Client: Which surface of the target does this nanobody cover?

Consultant: It covers a largely hydrophobic patch of strands, neighbouring loops and a short helical stretch on an acetoacetate decarboxylase family protein from Nocardioides. All structures and binding effects here are computed, not measured.

Client: The target sequence is: MAFPSPPWHLRGHLWGSLFRAEPPGERAGVFAVAFVEYRPGGTLDYSELLVARRADEGGLALRVRDLWVDSETSREGGRALWDLPKEMATFTHAPGGLGLVDRTFWSAADGGGQPLATAEFLDTSALALRGPLRGSTRQPTLAAGTRVATVQGSARGLPALAHWSFDARGPLGWLAGRHPFLSFRLRDFAVTFE

The starting nanobody, numbered sequentially along its chain, is: EVQLVESGGGLVQPGGSLRLSCAASGRTYSINVMAWYRQAPGKGRELVAGISGFGGTKYADSVKGRFTISRDNAKNTLYLQMNSLRPEDTAVYYCAAPLLYADPSGSGYFGIEFYWGQGTLVTVSS

Backbone model:
Amino acid sequence: MAFPSPPWHLRGHLWGSLFRAEPPGERAGVFAVAFVEYRPGGTLDYSELLVARRADEGGLALRVRDLWVDSETSREGGRALWDLPKEMATFTHAPGGLGLVDRTFWSAADGGGQPLATAEFLDTSALALRGPLRGSTRQPTLAAGTRVATVQGSARGLPALAHWSFDARGPLGWLAGRHPFLSFRLRDFAVTFE
Amino acid sequence: EVQLVESGGGLVQPGGSLRLSCAASGRTYSINVMAWYRQAPGKGRELVAGISGFGGTKYADSVKGRFTISRDNAKNTLYLQMNSLRPEDTAVYYCAAPLLYADPSGSGYFGIEFYWGQGTLVTVSS
């Protein structure tokens, strides 16, 4: 299947949270969990559920642990270009607000219909100022190497309130019953992946 | 336990100016966002402008370039400077403070509570 060549220029919104947790067979740590809406006008548009941690204690790069998307093109491209562990999922996204305040609902289920997560967010990112974003991912490859992707751009970011639920029987069951210690919204992001 | 009191409304000719004020009192330490809404006769309440404690603002398209929202955090006072007023700006103007809160027990529950003033009437007419 064909997919766009890098760089990917993506735009949209992100709802994210940080958790302290311990997945099976991995050391305890801080995990970022986020729903992302990539909107029309960029290289691709689709929905995403992301789980990542720091790649190394000495660096700022992230290692993506789990990634679900509802675009086959994104799944194939992300796997081939950046060794991202993308799997297919379905999403429900119900944005809403009270004027200045956004209340957003998300849910996701994997390709077999197994519930993954739901989240509800409350934020005032309509009042956020635009600031820079920079980051990178480091993914192990089959040849014991490392694939690096860079993310650069901007967003209108602010703290948020969030409530999450993770299905205990699903692949994110190790997060079940946990609550985030920090949540945030990135509104109108515009980023380049390469 | 937050109270909002608007002032500064009145009658003004087209092209004129008014400055609205909103004094906040009570548990004001929890106010991060303040806003002006307005309601014209026969219409719903609509956002005019909003401002965060860090200076980020949003304006309705119909007032951009004519209205300026500001706040004095030390006095817990919100302002709306209205210039180049038009008859369609006639409305009752309300000060609002949407307060976002989380259950301090860490349960993950959260909510929002809107506080409203009683409103101040602005009439723009020859």
């Amino acid at each position: 299947m064909a997919f766009p060549s890098p760089p990917w220029h993506l735009r949209g919104h992100l709802w994210g949270s940080l958790f302290r947790a311990e997945p099976p067979g991995e050391r305890a740590g801080v995990f970022a969990v986020a729903f992302v809406e990539y909107r029309p006008g960029g290289t691709l548009d689709y929905s995403e559920l992301l789980v990542a941690r720091r790649a190394d204690e000495g660096g700022l790069a992230l290692r993506v642990r789990d990634l679900w998307v509802d675009s086959e093109t994104s799944r194939e491209g992300g796997r081939a270009l950046w060794d991202l562990p993308k799997e297919m999922a379905t999403f429900t996204h119900a944005p809403g607000g009270l004027g200045l305040v956004d209340r957003t609902f998300w849910s996701a289920a994997d390709g077999g219909g197994q519930p993954l997560a739901t989240a509800e967010f409350l934020d005032t990112s309509a009042l956020a100022l635009r600031g820079p974003l920079r980051g990178s991912t480091r993914q192990p490859t089959l040849a014991a190497g490392t694939r690096v992707a860079t993310v650069q751009g901007s967003a209108r970011g602010l703290p948020a309130l969030a409530h999450w639920s993770f299905d205990a029987r699903g692949p994110l069951g190790w997060l079940a019953g946990r609550h985030p210690f920090l949540s945030f919204r990135l509104r109108d992001f515009a980023v380049t992946f390469e | 336990e937050v109270q909002l009191v608007e002032s500064g409304g009145g009658l003004v000719q087209p092209g004129g100016s008014l400055r609205l004020s909103c004094a906040a009192s009570g548990r004001t330490y929890s106010i991060n966002v303040m806003a002006w809404y307005r309601q014209a006769p026969g219409k719903g309440r609509e956002l005019v402008a909003g401002i965060s404690g860090f200076g980020g603002t949003k304006y309705a398209d119909s007032v951009k370039g004519r209205f300026t929202i500001s706040r004095d955090n030390a006095k817990n006072t919100l302002y709306l400077q209205m210039n180049s007023l038009r008859p369609e700006d006639t409305a009752v103007y309300y000060c609002a403070a949407p307060l976002l809160y989380a259950d301090p027990s860490g349960s993950g529950y959260f909510g929002i509570e809107f506080y409203w003033g009683q409103g101040t009437l602005v009439t723009v007419s020859s």

Does F110L, in CDR3, weaken the interaction?

Consultant: No, the predicted interaction tightens. Like phenylalanine, leucine rests against target E120, F121, L122, L161, A162 and H163, and it adds a backbone hydrogen bond to target R103. Binder I112 gains target L122, while binder L100 loses target T124. The smaller side chain may let the loop settle better. This variant becomes the incumbent.

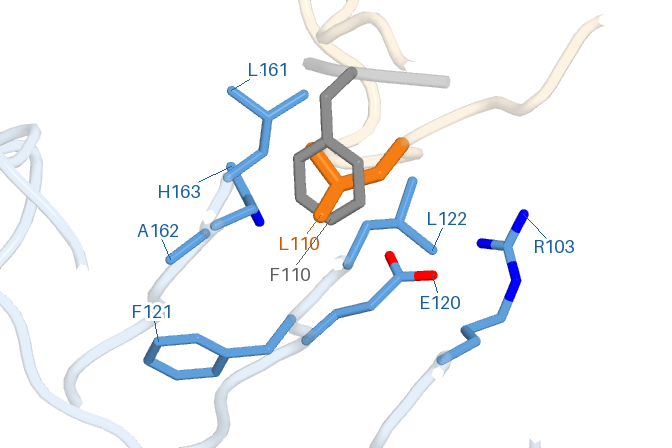
F110L, with the old side chain gray, the new one orange and target residues blue, including R103, L122 and H163. Each close-up shows one of several predicted models, with close polar atoms joined by dashes; a bond that most other predictions lack is treated as absent in the text.

Client: Would you expect F114Y, also in CDR3, to help the binder engage?

Consultant: No, predicted engagement seems unaffected. Binder F114 has no stable contact in the incumbent, and tyrosine only grazes target V101, so the added hydroxyl appears to have little to do. The incumbent stays.

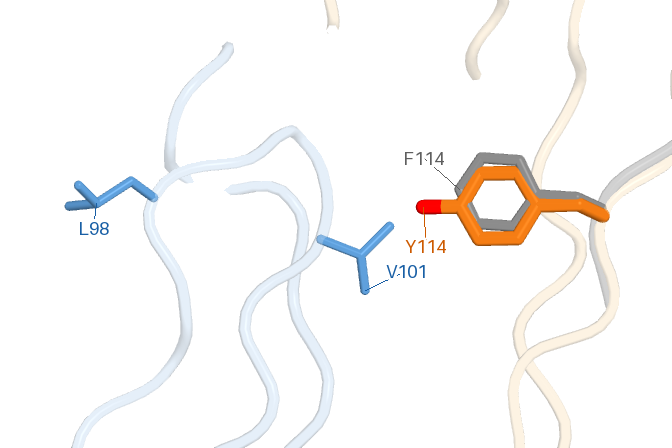
F114Y beside target L98 and V101.

Client: Which way does G56Y+K58M+A102Y, across CDR2 and CDR3, shift affinity?

Consultant: Downward; predicted affinity drops. Y56 settles on target L129, and M58 trades lysine's hydrogen bond to the target G99 backbone for contact with target A126 and L127. Y102 only skims the area around target L161, and binder F54 loses target L158. The new hydrophobic contacts may not repay those losses, and the variant is dropped.

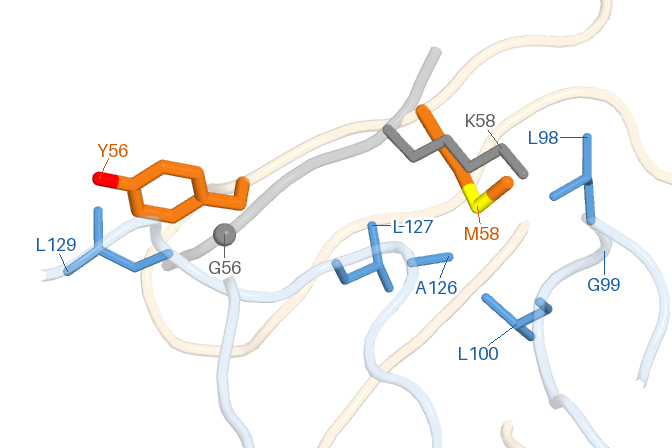
K58M and G56Y near target G99, A126, L127 and L129.

Client: Can F54I+G56K+Y109L, in the same loops, out-bind the incumbent?

Consultant: No, it is predicted to fall far short. Binder position 54 moves from target L158 to L129, K56 leans on target L127 and L129, which glycine only brushed, and position 109 exchanges a faint touch on target E120 for packing against H163. Contacts also form elsewhere, so they do not explain so large a loss. Lysine's charge beside two leucines is one possible cost.

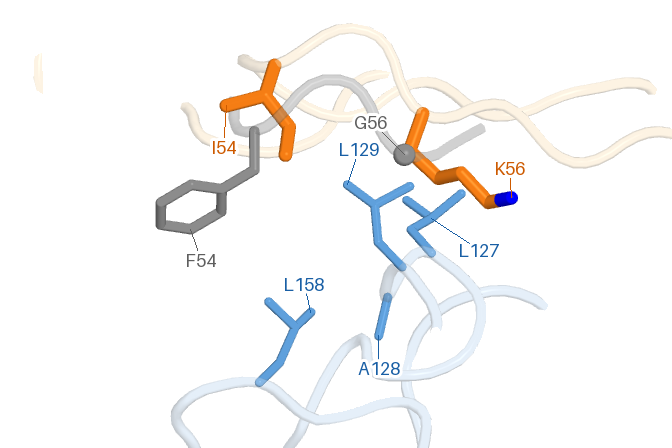
G56K and F54I with target L127, A128, L129 and L158.

Client: Does L110R, in CDR3, sacrifice binding strength?

Consultant: Yes, a great deal of predicted strength is lost. Arginine keeps neither leucine's packing across the target strands nor its backbone hydrogen bond to target R103. New contacts from binder S107 and Y109 do not compensate. A long, charged side chain probably suits this mostly nonpolar site poorly, even with target E120 nearby.

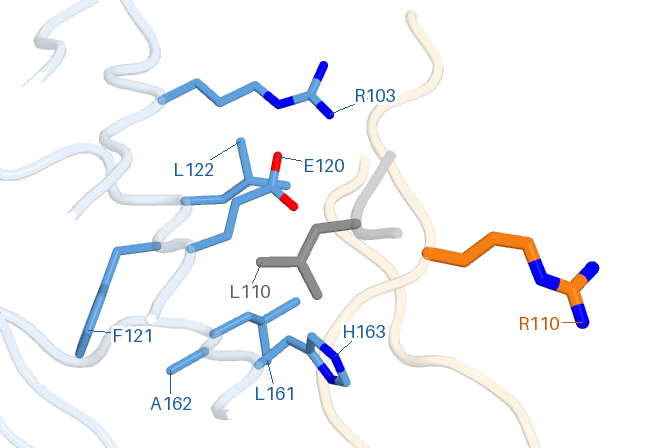
L110R at the site around target R103, E120, L122 and H163.

Client: Does the CDR3 combination Y101L+G108Q+I112W weaken the interaction?

Consultant: Yes, it is predicted to weaken it severely. In the incumbent, Y101 brushes target L161, the G108 backbone hydrogen-bonds to target H163, and I112 lies against target V101 and L122. The variant cannot be placed reliably, so its contacts are unknown. Tryptophan's bulk or the loss of glycine's flexibility could disturb the loop, but this trial cannot separate them.

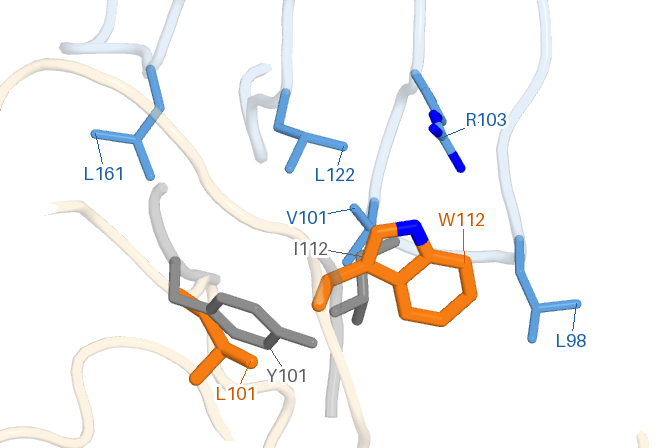
I112W and Y101L with target V101, R103, L122 and L161.

Client: Should F54G+L99V, in CDR2 and CDR3, help engagement?

Consultant: No, modelled engagement is about the same, and the incumbent stands. Removing the ring gives up target L158 for a glancing contact with L129, while binder position 99 makes no lasting contact either way. Binder S52 gains a hydrogen bond to the target L127 backbone and binder L100 reaches target D123, which may offset the loss.

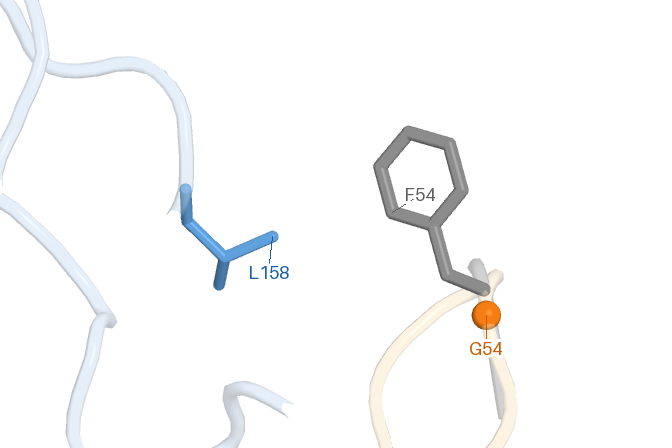
F54G beside target L158.

Client: Predict how G56V+L110W, in CDR2 and CDR3, shifts affinity.

Consultant: Sharply downward, by prediction. No dependable bound arrangement emerges to compare with G56's light touch on target L127 and L129 or L110's extensive packing. Tryptophan may be too large for leucine's site, although valine could contribute too.

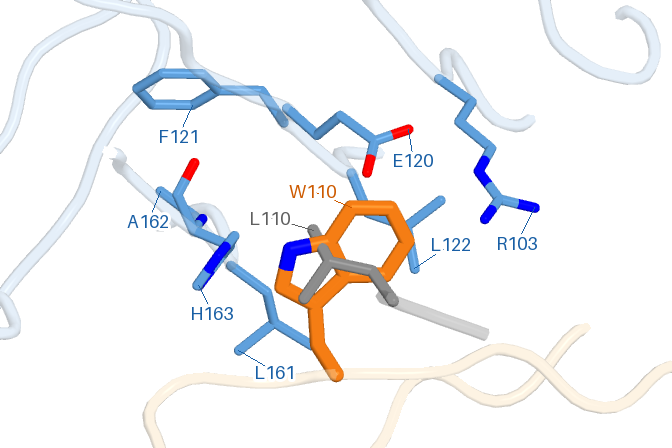
L110W among target residues including F121, L122, L161 and H163.

Client: Can Y29S+N32F+I112V, in CDR1 and CDR3, out-bind the incumbent?

Consultant: Yes, it is predicted to, and it becomes the incumbent. F32 lies against target L158, where asparagine had no stable partner. V112 touches target V101 and L122 more lightly than isoleucine and grazes R103, while binder L100 regains target T124. Binder position 29 stays out of steady contact. An aromatic ring meeting leucine is a plausible gain, but no substitution is isolated here.

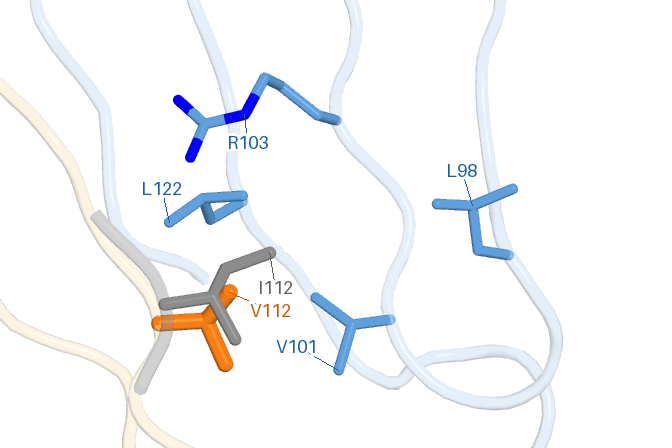
I112V with target L98, V101, R103 and L122.

Client: Does I31L+S52N, in CDR1 and CDR2, sacrifice strength?

Consultant: No, computed strength improves, and both substitutions carry forward. N52 keeps serine's packing against target L127 and adds a hydrogen bond to that residue's backbone, perhaps because the longer amide reaches it more easily. Neither side chain at binder position 31 holds a contact, so N52 is the likelier contributor, though the two are tested together.

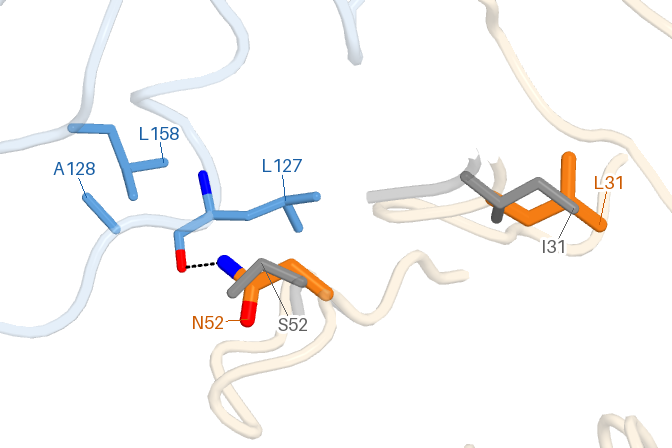
S52N and I31L with target L127, A128 and L158.

Client: Does K58A+L110F, in CDR2 and CDR3, weaken the interaction?

Consultant: Yes, the modelled interaction weakens. Alanine gives up lysine's contact with target G99 and only brushes A126 and L127. F110 covers the same residues as leucine but lacks the backbone hydrogen bond to target R103. Binder V33, A35 and P98 all lose target L100, although binder V112 gains target V101. This fits the earlier preference for leucine, but K58A may share the cost.

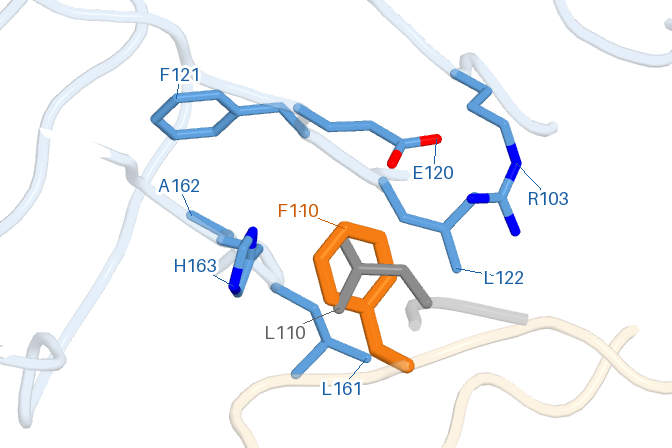
L110F with target residues including R103, F121, L122 and L161.

Client: Would you expect G111F, in CDR3, to help?

Consultant: No, engagement is expected to stay much the same. The ring merely skims target R103 and L122, as glycine does, apparently finding nowhere to bury itself. Binder G108 gains a backbone hydrogen bond to target H163, while binder L100 loses target T124. The incumbent is kept.

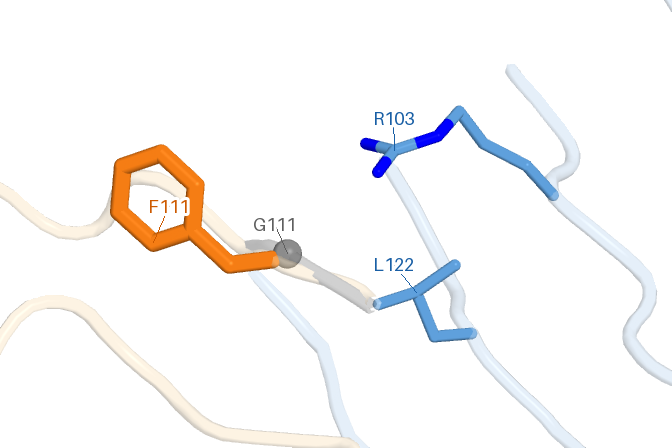
G111F beside target R103 and L122.

Client: In which direction does L31I+G53F+G106Y, one substitution in each CDR, move affinity?

Consultant: Neither; predicted affinity is essentially unchanged, so the incumbent remains. Binder positions 31 and 53 have no firm contact before or after, and Y106 loses glycine's slight touch on target H179. The added rings seem to go unused. Binder A35 and F54 lose target L100 and L158 respectively, at no evident net cost.

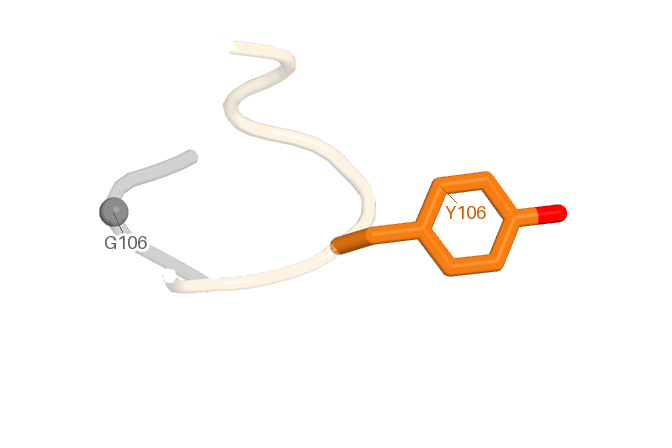
G106Y, with the old binder laid onto the new pose and no target residue close enough to draw.

Client: Can the binder's CDR3 variant L100F+A102F+G106Y out-bind the incumbent?

Consultant: No, its predicted binding falls short. F100 meets target V101, L122, D123 and T124, just as leucine does. F102 rests on target H163, where alanine only grazed L161, and Y106 again finds no partner. Binder K58 gains target A126, but binder A35 loses target L100. The extra bulk may alter how the binder sits, though the contacts do not identify a cause.

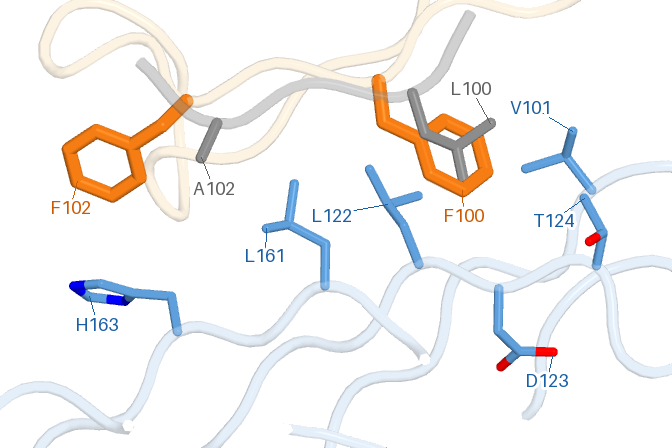
Binder L100F and A102F with target V101, L122, T124, L161 and H163.

Client: Does G56L+L100M, in the binder's CDR2 and CDR3, sacrifice strength?

Consultant: Yes, predicted strength is sacrificed. L56 presses on target L127 and L129 more than glycine does, M100 keeps leucine's partners, and binder K58 gains target A126. However, binder N52 loses its hydrogen bond to target L127, and binder V33 and A35 lose target T124 and L100 respectively. A side chain at 56 might displace CDR2, or flexible methionine might fit less snugly.

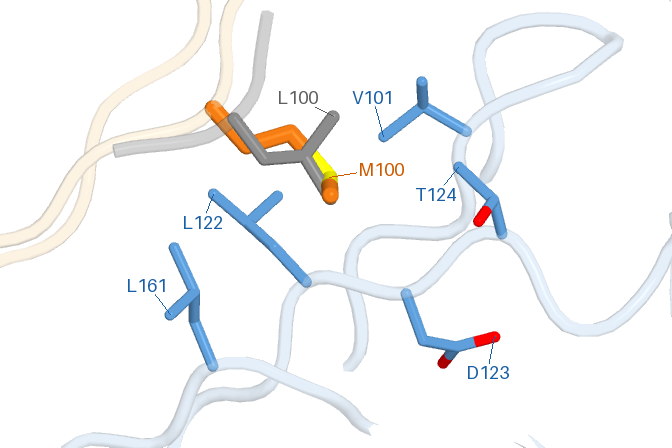
Binder L100M with target V101, L122, D123, T124 and L161.

Client: Does G50E+P98Y, in CDR2 and CDR3, weaken the interaction?

Consultant: Yes, drastically, according to the prediction. In the incumbent, G50 lies just within reach of target L100 and L127, and P98 sits against target L100 and V101. The variant has no trustworthy placement. A charge beside leucines and a large ring replacing compact, rigid proline are both plausible causes.

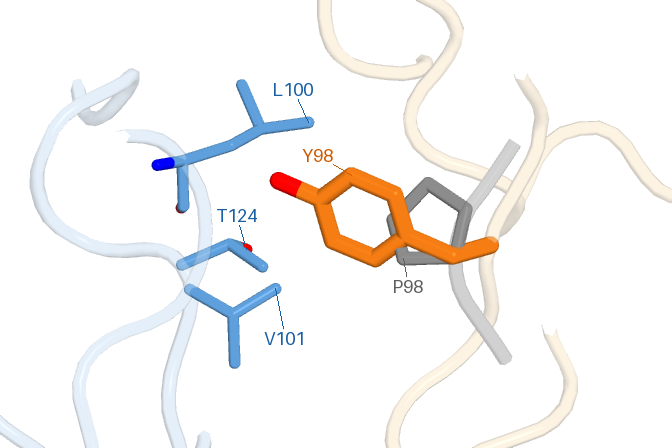
P98Y near target L100, V101 and T124, with the variant laid onto the earlier design's pose.

Client: Which design ranks highest overall?

Consultant: The one carrying Y29S+I31L+N32F+S52N+F110L+I112V. It is predicted to bind far better than the start, with a confidently modelled interface.

Its sequence is: EVQLVESGGGLVQPGGSLRLSCAASGRTSSLFVMAWYRQAPGKGRELVAGINGFGGTKYADSVKGRFTISRDNAKNTLYLQMNSLRPEDTAVYYCAAPLLYADPSGSGYLGVEFYWGQGTLVTVSS

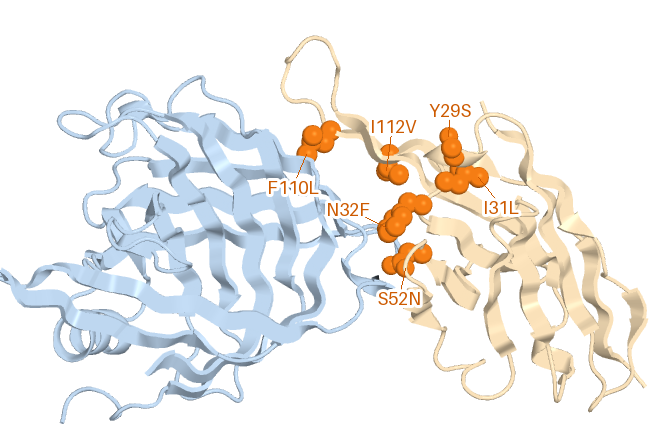
The final complex, with the target pale blue, the binder pale orange and side chains that differ from the start as orange spheres.

Client: What does this target want from a binder?

Consultant: The predictions favor moderately sized hydrophobic side chains, supported by hydrogen bonds involving the backbone. The clearest case is binder position 110, where leucine outranks phenylalanine and arginine on the strands around target F121 and A162, with its backbone bonded to target R103. Binder L100 covers target V101 and L122 through T124, while binder V33, A35, L47, P98 and F114 gather around target L100. In CDR2, N52 offers an amide to the target L127 backbone, and K58 rests on target G99. Binder F32 and V112 are favored only as part of a combination, and in the final model it is F54 that holds target L158.

The predictions argue against arginine at binder position 110 and, from combined substitutions only, against tryptophan at 110 or 112, glutamate at 50, and replacing P98 or L100. Every variant replacing binder G56 also ranks lower, always alongside other changes. Aromatic substitutions at binder 53, 106, 111 and 114 bring no evident gain, and new contacts often fail to help when established ones are lost.